# Redesigning a nanobody against antibiotic biosynthesis monooxygenase

The target is antibiotic biosynthesis monooxygenase from Mycobacteriaceae.

Target sequence: MSPTLLHLPILAGQTPETKEFLAELSGPRAQAYAESQRALEVGKEAWFITRSGDDDILVAYLESVDFAVALQRMSASAQPFDRWFKDRLRSCTGLDLDNPPAMSLPELAAYYTES

Starting nanobody, numbered sequentially along the chain: QVQLVESGGGPVEAGGSLRLSCAASGRTDDIVAIAWFRQAPGKEREFLSVLIEYNGRASIADSVKGRFTMSRDPAKITVYLQMNGLKPEDTAVYYCAAVHYDPDSGSSIFRYDYDWGQGTQVTVSS

Every effect described here comes from comparing predicted interfaces, so structures and outcomes alike are computed rather than measured.

## Candidate 1

Would V50K+Y54V+S59N+S108K bind more weakly than the starting design, or more strongly?

Prediction: Far more weakly, most likely. Originally, the binder's Tyr54 in CDR2 hydrogen-bonds to target Asp87 and Ser91, which a valine side chain cannot do. The replacements also put lysines near target Ala12 and Leu105, both nonpolar. No reliable complex emerges, so the blame cannot be apportioned.

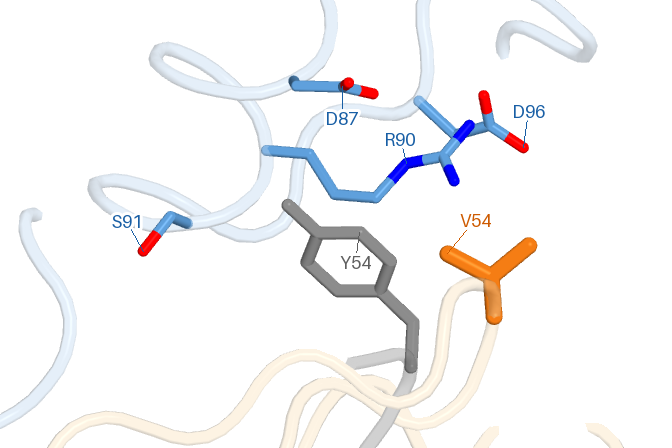
Y54V, with the old side chain gray, the new one orange, and target Asp87, Arg90, Ser91 and Asp96 blue. The close-ups each come from a single predicted structure, whose polar contacts are dashed; the description keeps to bonds found in a majority of the models.

## Candidate 2

Does Y54W improve binding, or is it a liability?

Prediction: Neither; it's neutral. Tryptophan keeps a hydrogen bond to target Ser91 and still rests against Arg90, but only packs against Asp87, where tyrosine hydrogen-bonds. Added packing may offset that loss. The starting sequence remains the working design.

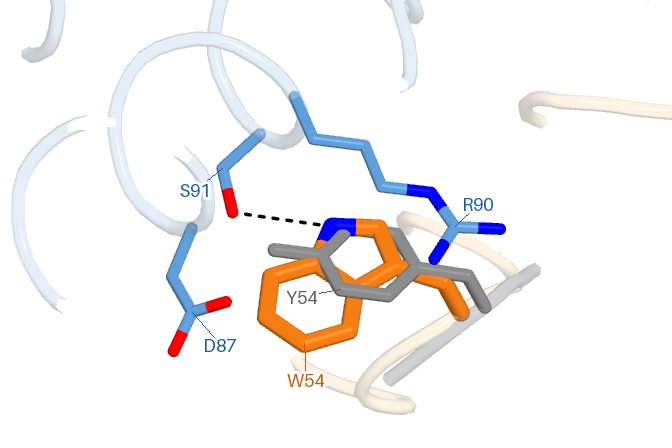
Y54W beside target Asp87, Arg90 and Ser91.

## Candidate 3

Is V50A+Y54H+Y112W a poorer binder than the working design?

Prediction: No, an equivalent one, and it is not kept. Binder position 50 only grazes the target either way, and His54 retains a hydrogen bond to target Asp87. In CDR3, Trp112 loses tyrosine's bond to the target's Pro9 backbone but spreads over Thr93 and Gly94. Gains and losses may cancel.

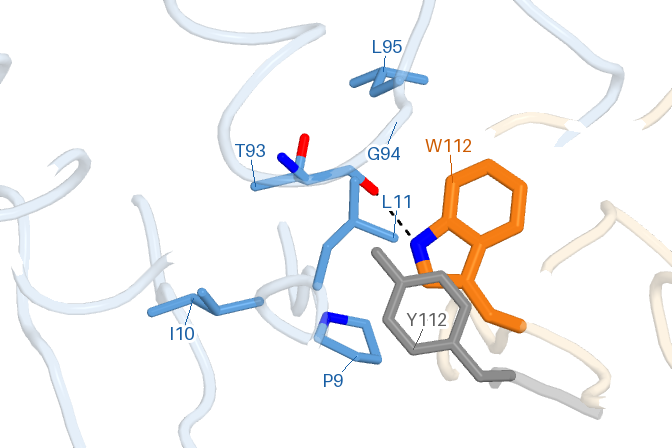
Y112W among target Pro9, Leu11, Thr93 and Gly94.

## Candidate 4

What's the likely effect of I52S?

Prediction: Likely a large loss in binding. The binder's Ile52, in CDR2, lies against target Gln14. With serine, the nanobody cannot be placed with confidence, suggesting that this spot needs more bulk than a small polar side chain supplies.

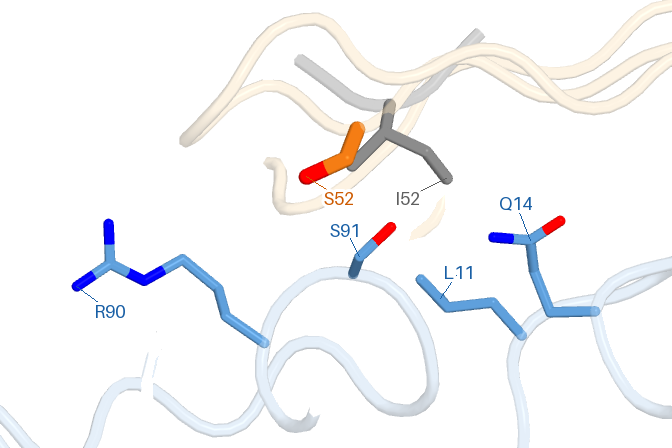
I52S near target Leu11, Gln14, Arg90 and Ser91.

## Candidate 5

Would Y101Q bind more weakly than the working design, or more strongly?

Prediction: Probably neither; roughly equal. Tyr101 in CDR3 hydrogen-bonds to the target backbone at Thr93, Gly94 and Leu95, whereas glutamine makes no lasting contact. Those bonds apparently add little, perhaps because water satisfies the same groups.

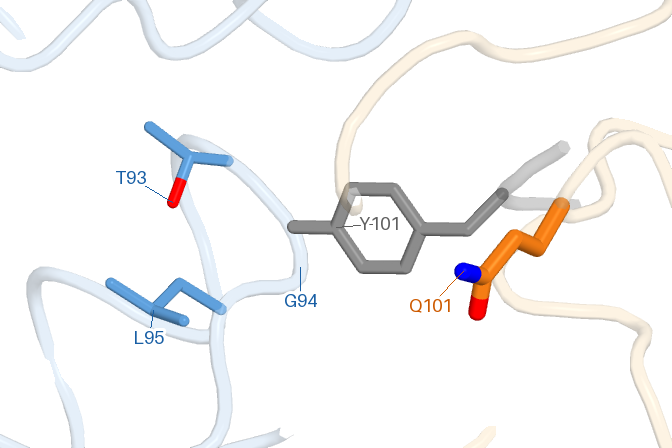
Y101Q beside target Thr93, Gly94 and Leu95.

## Candidate 6

Does F110Y help binding, or hinder it?

Prediction: Neither; it's neutral. Both rings at this CDR3 position sit among the target's nonpolar Leu8, Pro9, Leu95 and Pro101. Tyrosine gives up contact with target Met103 and a backbone bond to His7, but the remaining packing seems sufficient.

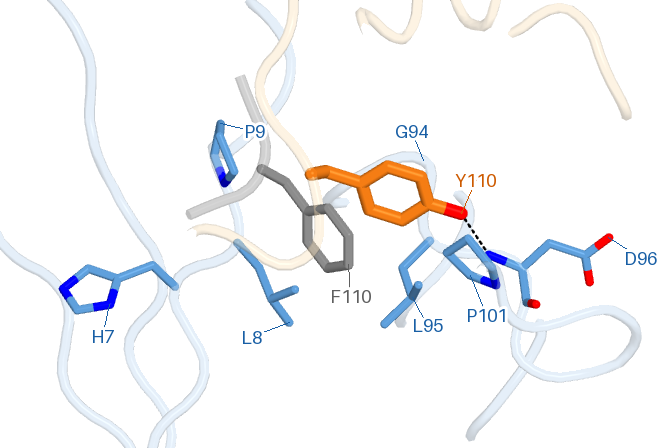
F110Y among target His7, Leu8, Pro9, Leu95 and Pro101.

## Candidate 7

Does Y54H alone make a poorer binder than the working design?

Prediction: No, a better one, and it becomes the working design. Histidine hydrogen-bonds to target Asp87 and lies against Arg90 and Ser91, while binder Ile52 now also reaches target Ser91. A compact polar ring may fit this helix more closely than tyrosine or tryptophan. In candidate 3, the accompanying replacements apparently mask the benefit.

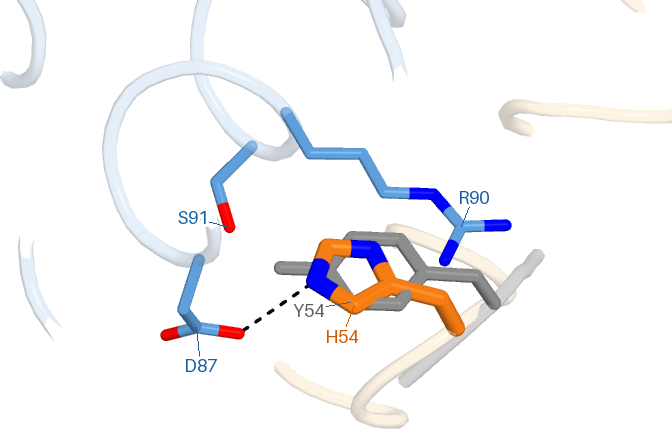
Y54H beside target Asp87, Arg90 and Ser91.

## Candidate 8

What's the likely effect of V99I?

Prediction: Likely a gain in binding, so it is carried forward. Valine at this CDR3 position brushes target Leu11, and isoleucine brushes Ala12 as well. The extra carbon may fill a little nonpolar space, though such light contacts hardly explain the gain.

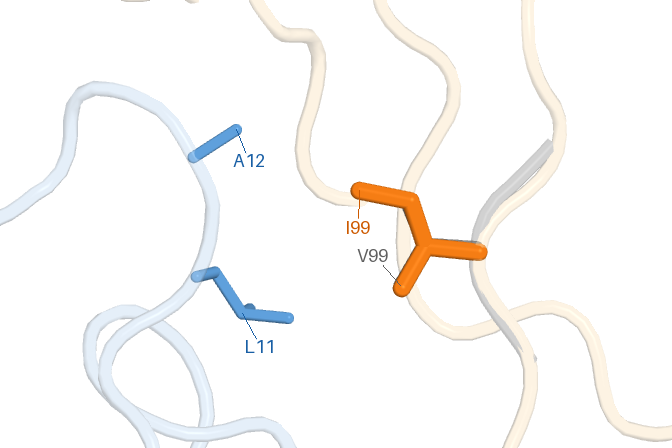
V99I near target Leu11 and Ala12.

## Candidate 9

Would I52Y weaken binding, or strengthen it?

Prediction: Weaken it, most likely. Tyrosine keeps isoleucine's packing against target Gln14 and Ser91 and adds a hydrogen bond to Gln14. However, binder Asn55 and Ser59 lose their bonds to those target residues, so the larger ring may be displacing its CDR2 neighbors.

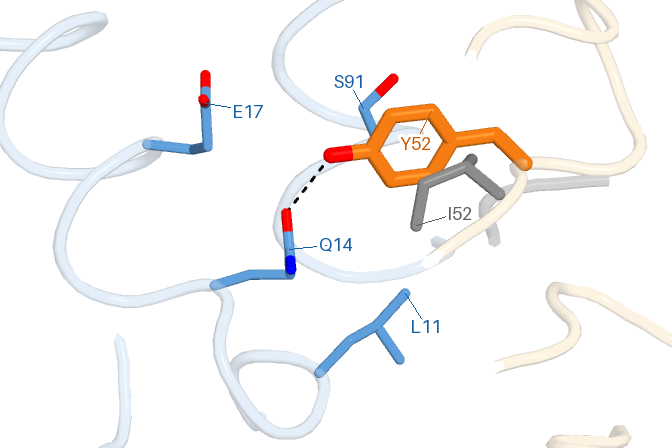
I52Y near target Leu11, Gln14, Glu17 and Ser91.

## Candidate 10

Does I52R+S108L+I109Y improve binding, or is it a liability?

Prediction: It's a serious liability. Binder Arg52 gains a salt bridge to target Glu17, Tyr109 settles against target His7, and Leu108 skims the surface as serine does. Binder Asn55 loses a hydrogen bond to target Asp87, but the contacts do not account for so large a drop.

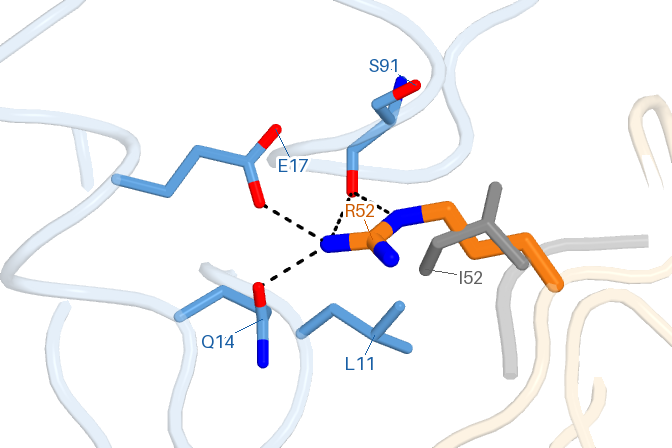
I52R near target Leu11, Gln14, Glu17 and Ser91.

## Candidate 11

Does I52R by itself make a poorer binder than the working design?

Prediction: Yes, a far poorer one. Where isoleucine simply packs, arginine forms a salt bridge with target Glu17 and hydrogen-bonds to Gln14 and the Ser91 backbone. These attractive contacts leave the loss unexplained. Confining a long, charged side chain may cost more than it returns in this version of the binder.

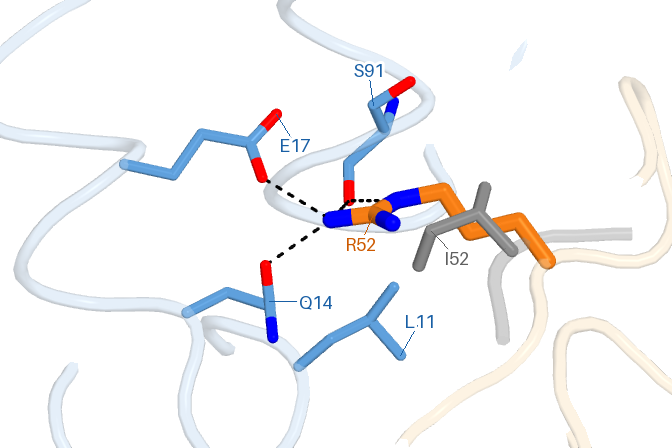
I52R with target Leu11, Gln14, Glu17 and Ser91.

## Candidate 12

What's the likely effect of H54R+S107M+I109T+Y112M?

Prediction: Likely a large loss in binding, with no dependable bound structure. Binder Tyr112 normally covers target Pro9 and Leu11 and hydrogen-bonds to the Thr93 backbone, and methionine lacks both its ring and its hydroxyl. Arginine at binder position 54 might also repel target Arg90. Neither idea is tested separately.

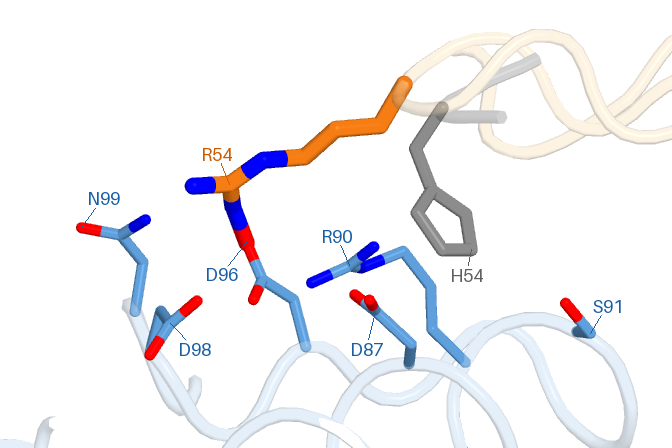
H54R near target Asp87, Arg90, Ser91 and Asp96.

## Candidate 13

Would R57G+S107G+F110L bind more weakly than the working design, or more strongly?

Prediction: Probably neither, and it is set aside. Binder positions 57 and 107 have little or no target contact before or after. Leu110 keeps phenylalanine's packing against target Leu95 but loses Leu8, Pro101 and Met103. In this combination, at least, the ring appears dispensable.

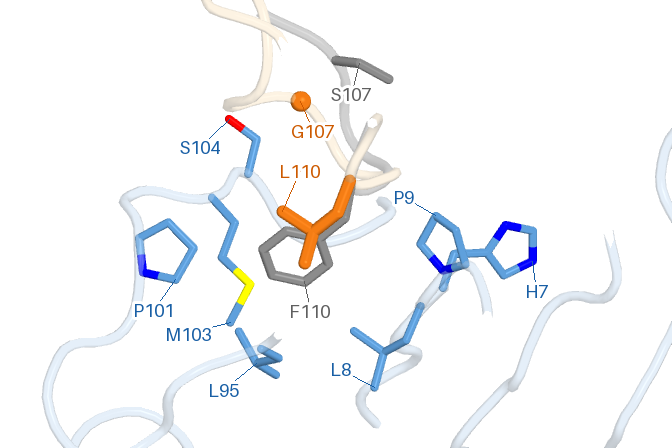
F110L and S107G near target Leu8, Leu95, Pro101, Met103 and Ser104.

## Candidate 14

Does S108L improve binding, or is it a liability?

Prediction: It's a liability. Serine at this CDR3 position lightly touches target Ser104, Leu105 and Pro106, while leucine presses against Pro106. The added bulk may keep the loop from lying close to the target.

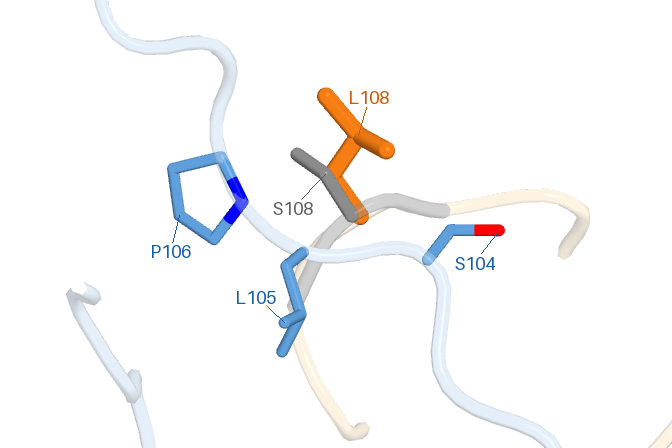
S108L beside target Ser104, Leu105 and Pro106.

## Candidate 15

Is I52W+Y101F+S107A+F110L a poorer binder than the working design?

Prediction: Yes, much poorer. Binder Trp52 adds contact with target Leu11, and Phe101 with target Gly94 and Leu95. Meanwhile, binder position 110 leaves target Leu8 and Leu95, and binder Ser59 loses its bond to target Gln14. That last change echoes I52Y and suggests crowding, though no single cause is isolated.

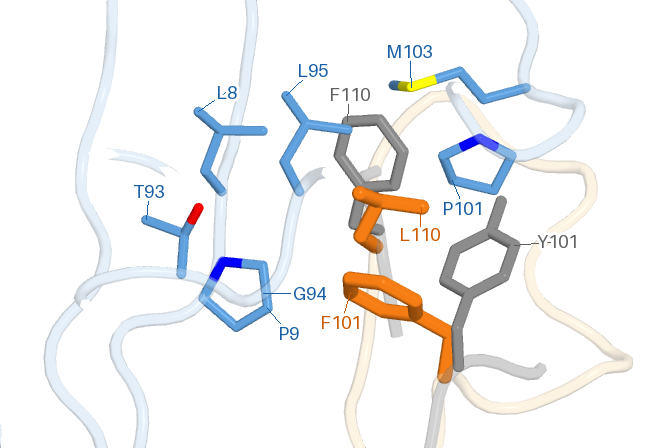
F110L and Y101F among target Leu8, Pro9, Gly94, Leu95, Pro101 and Met103.

## Candidate 16

What's the likely effect of I52R+Y101L+I109Y?

Prediction: Likely a gain in binding, and all three replacements join the working design. Binder Arg52 makes the same contacts as in candidate 11. Leu101 trades tyrosine's contact with target Pro101 for Pro9 and Leu95, and Tyr109 rests against target His7. Binder Ala33 and Ile99 also close on target Leu11, and binder Gly106 pairs with the target's Ser104 backbone.

Since I52R alone fares badly, the CDR3 replacements together reverse its outcome, perhaps by reseating the loop. Comparison with candidate 10 points toward Y101L, but that candidate also carries the unfavorable S108L.

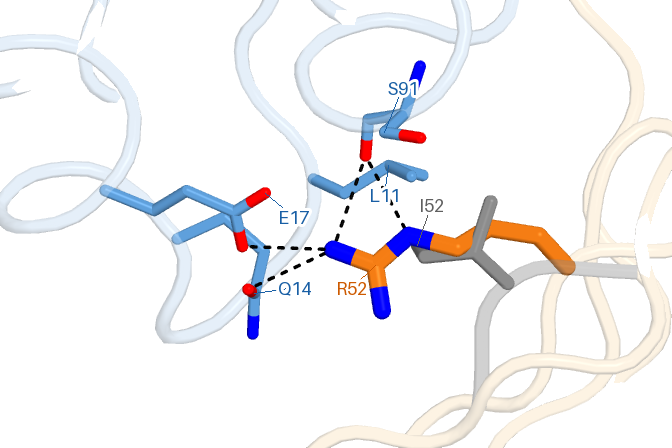
I52R beside target Leu11, Gln14, Glu17 and Ser91.

## Candidate 17

Would R57Y+S105T+G106K+S108G bind more weakly than the working design, or more strongly?

Prediction: More strongly, most likely, and the whole set is kept. Binder Tyr57, Thr105 and Lys106 make no persistent target contact. Gly108 gives up serine's contacts with target Leu5 and Leu6, keeps the backbone pairing with His7, and takes over the Ser104 pairing from binder position 106.

Binder Ser107 now meets target Leu105 and Pro106, and Tyr109 hydrogen-bonds to target His7. Glycine may let the loop nestle closer, but the credit belongs to the group.

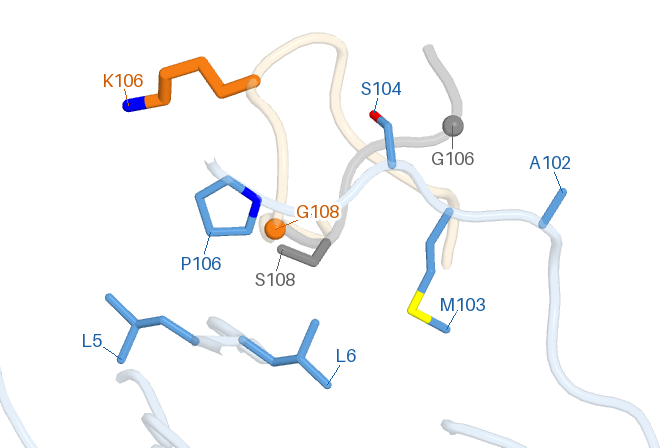
S108G and G106K near target Leu5, Leu6, Ser104 and Pro106.

## Candidate 18

Does Y109Q help binding, or hinder it?

Prediction: It hinders binding. Glutamine still touches target His7 but lacks tyrosine's hydrogen bond to it. Binder Gly108 also loses a bond to that histidine, while binder Leu101 and Ser107 lose contact with target Gly94 and Leu105, respectively. Tyrosine may therefore help brace the surrounding CDR3 loop.

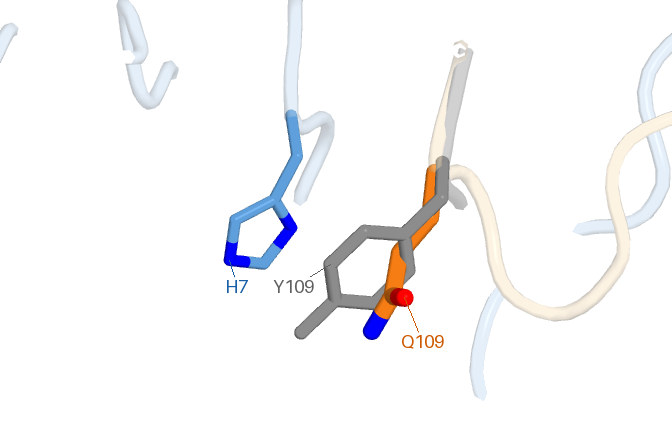
Y109Q beside target His7.

## What the target wants from a binder

The best design is candidate 17, which carries I52R+Y54H+R57Y+V99I+Y101L+S105T+G106K+S108G+I109Y. It is predicted to bind far better than the starting nanobody, through a confidently modelled interface.

Final sequence: QVQLVESGGGPVEAGGSLRLSCAASGRTDDIVAIAWFRQAPGKEREFLSVLREHNGYASIADSVKGRFTMSRDPAKITVYLQMNGLKPEDTAVYYCAAIHLDPDTKSGYFRYDYDWGQGTQVTVSS

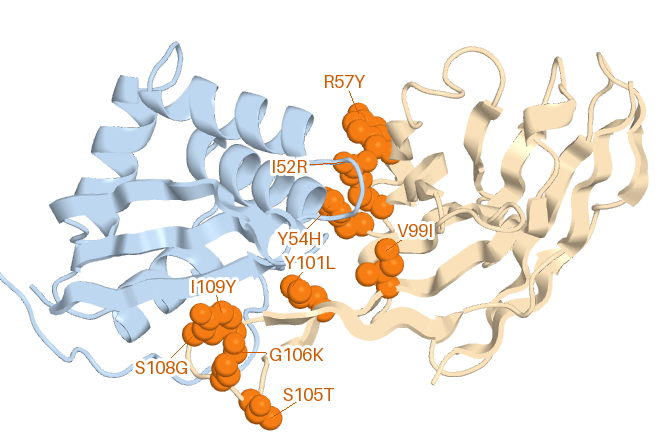
The final complex, with the target pale blue, the binder pale orange and side chains that differ from the start as orange spheres.

The predictions favor a CDR3 that pairs its backbone with target His7 and Ser104, with a small residue at binder position 108 and tyrosine at 109. Binder Ile99, Leu101, Phe110 and Tyr112 cover the nonpolar surface around target Pro9, Leu11 and Leu95, while framework Phe37 and Phe47 meet target Ala12. Binder positions 101 and 110 tolerate some variety.

In CDR2, the predictions favor a compact polar histidine at 54, facing target Asp87, with Asn55 and Ser59 keeping their hydrogen bonds to target Ser91 and Gln14. Binder position 52 suits isoleucine, while arginine fares well only alongside Y101L+I109Y.

They argue against serine or a large aromatic ring at binder position 52, leucine at 108 and glutamine in place of Tyr109. A new hydrogen bond or salt bridge does not by itself improve predicted binding, so each replacement is best judged together with the loops around it.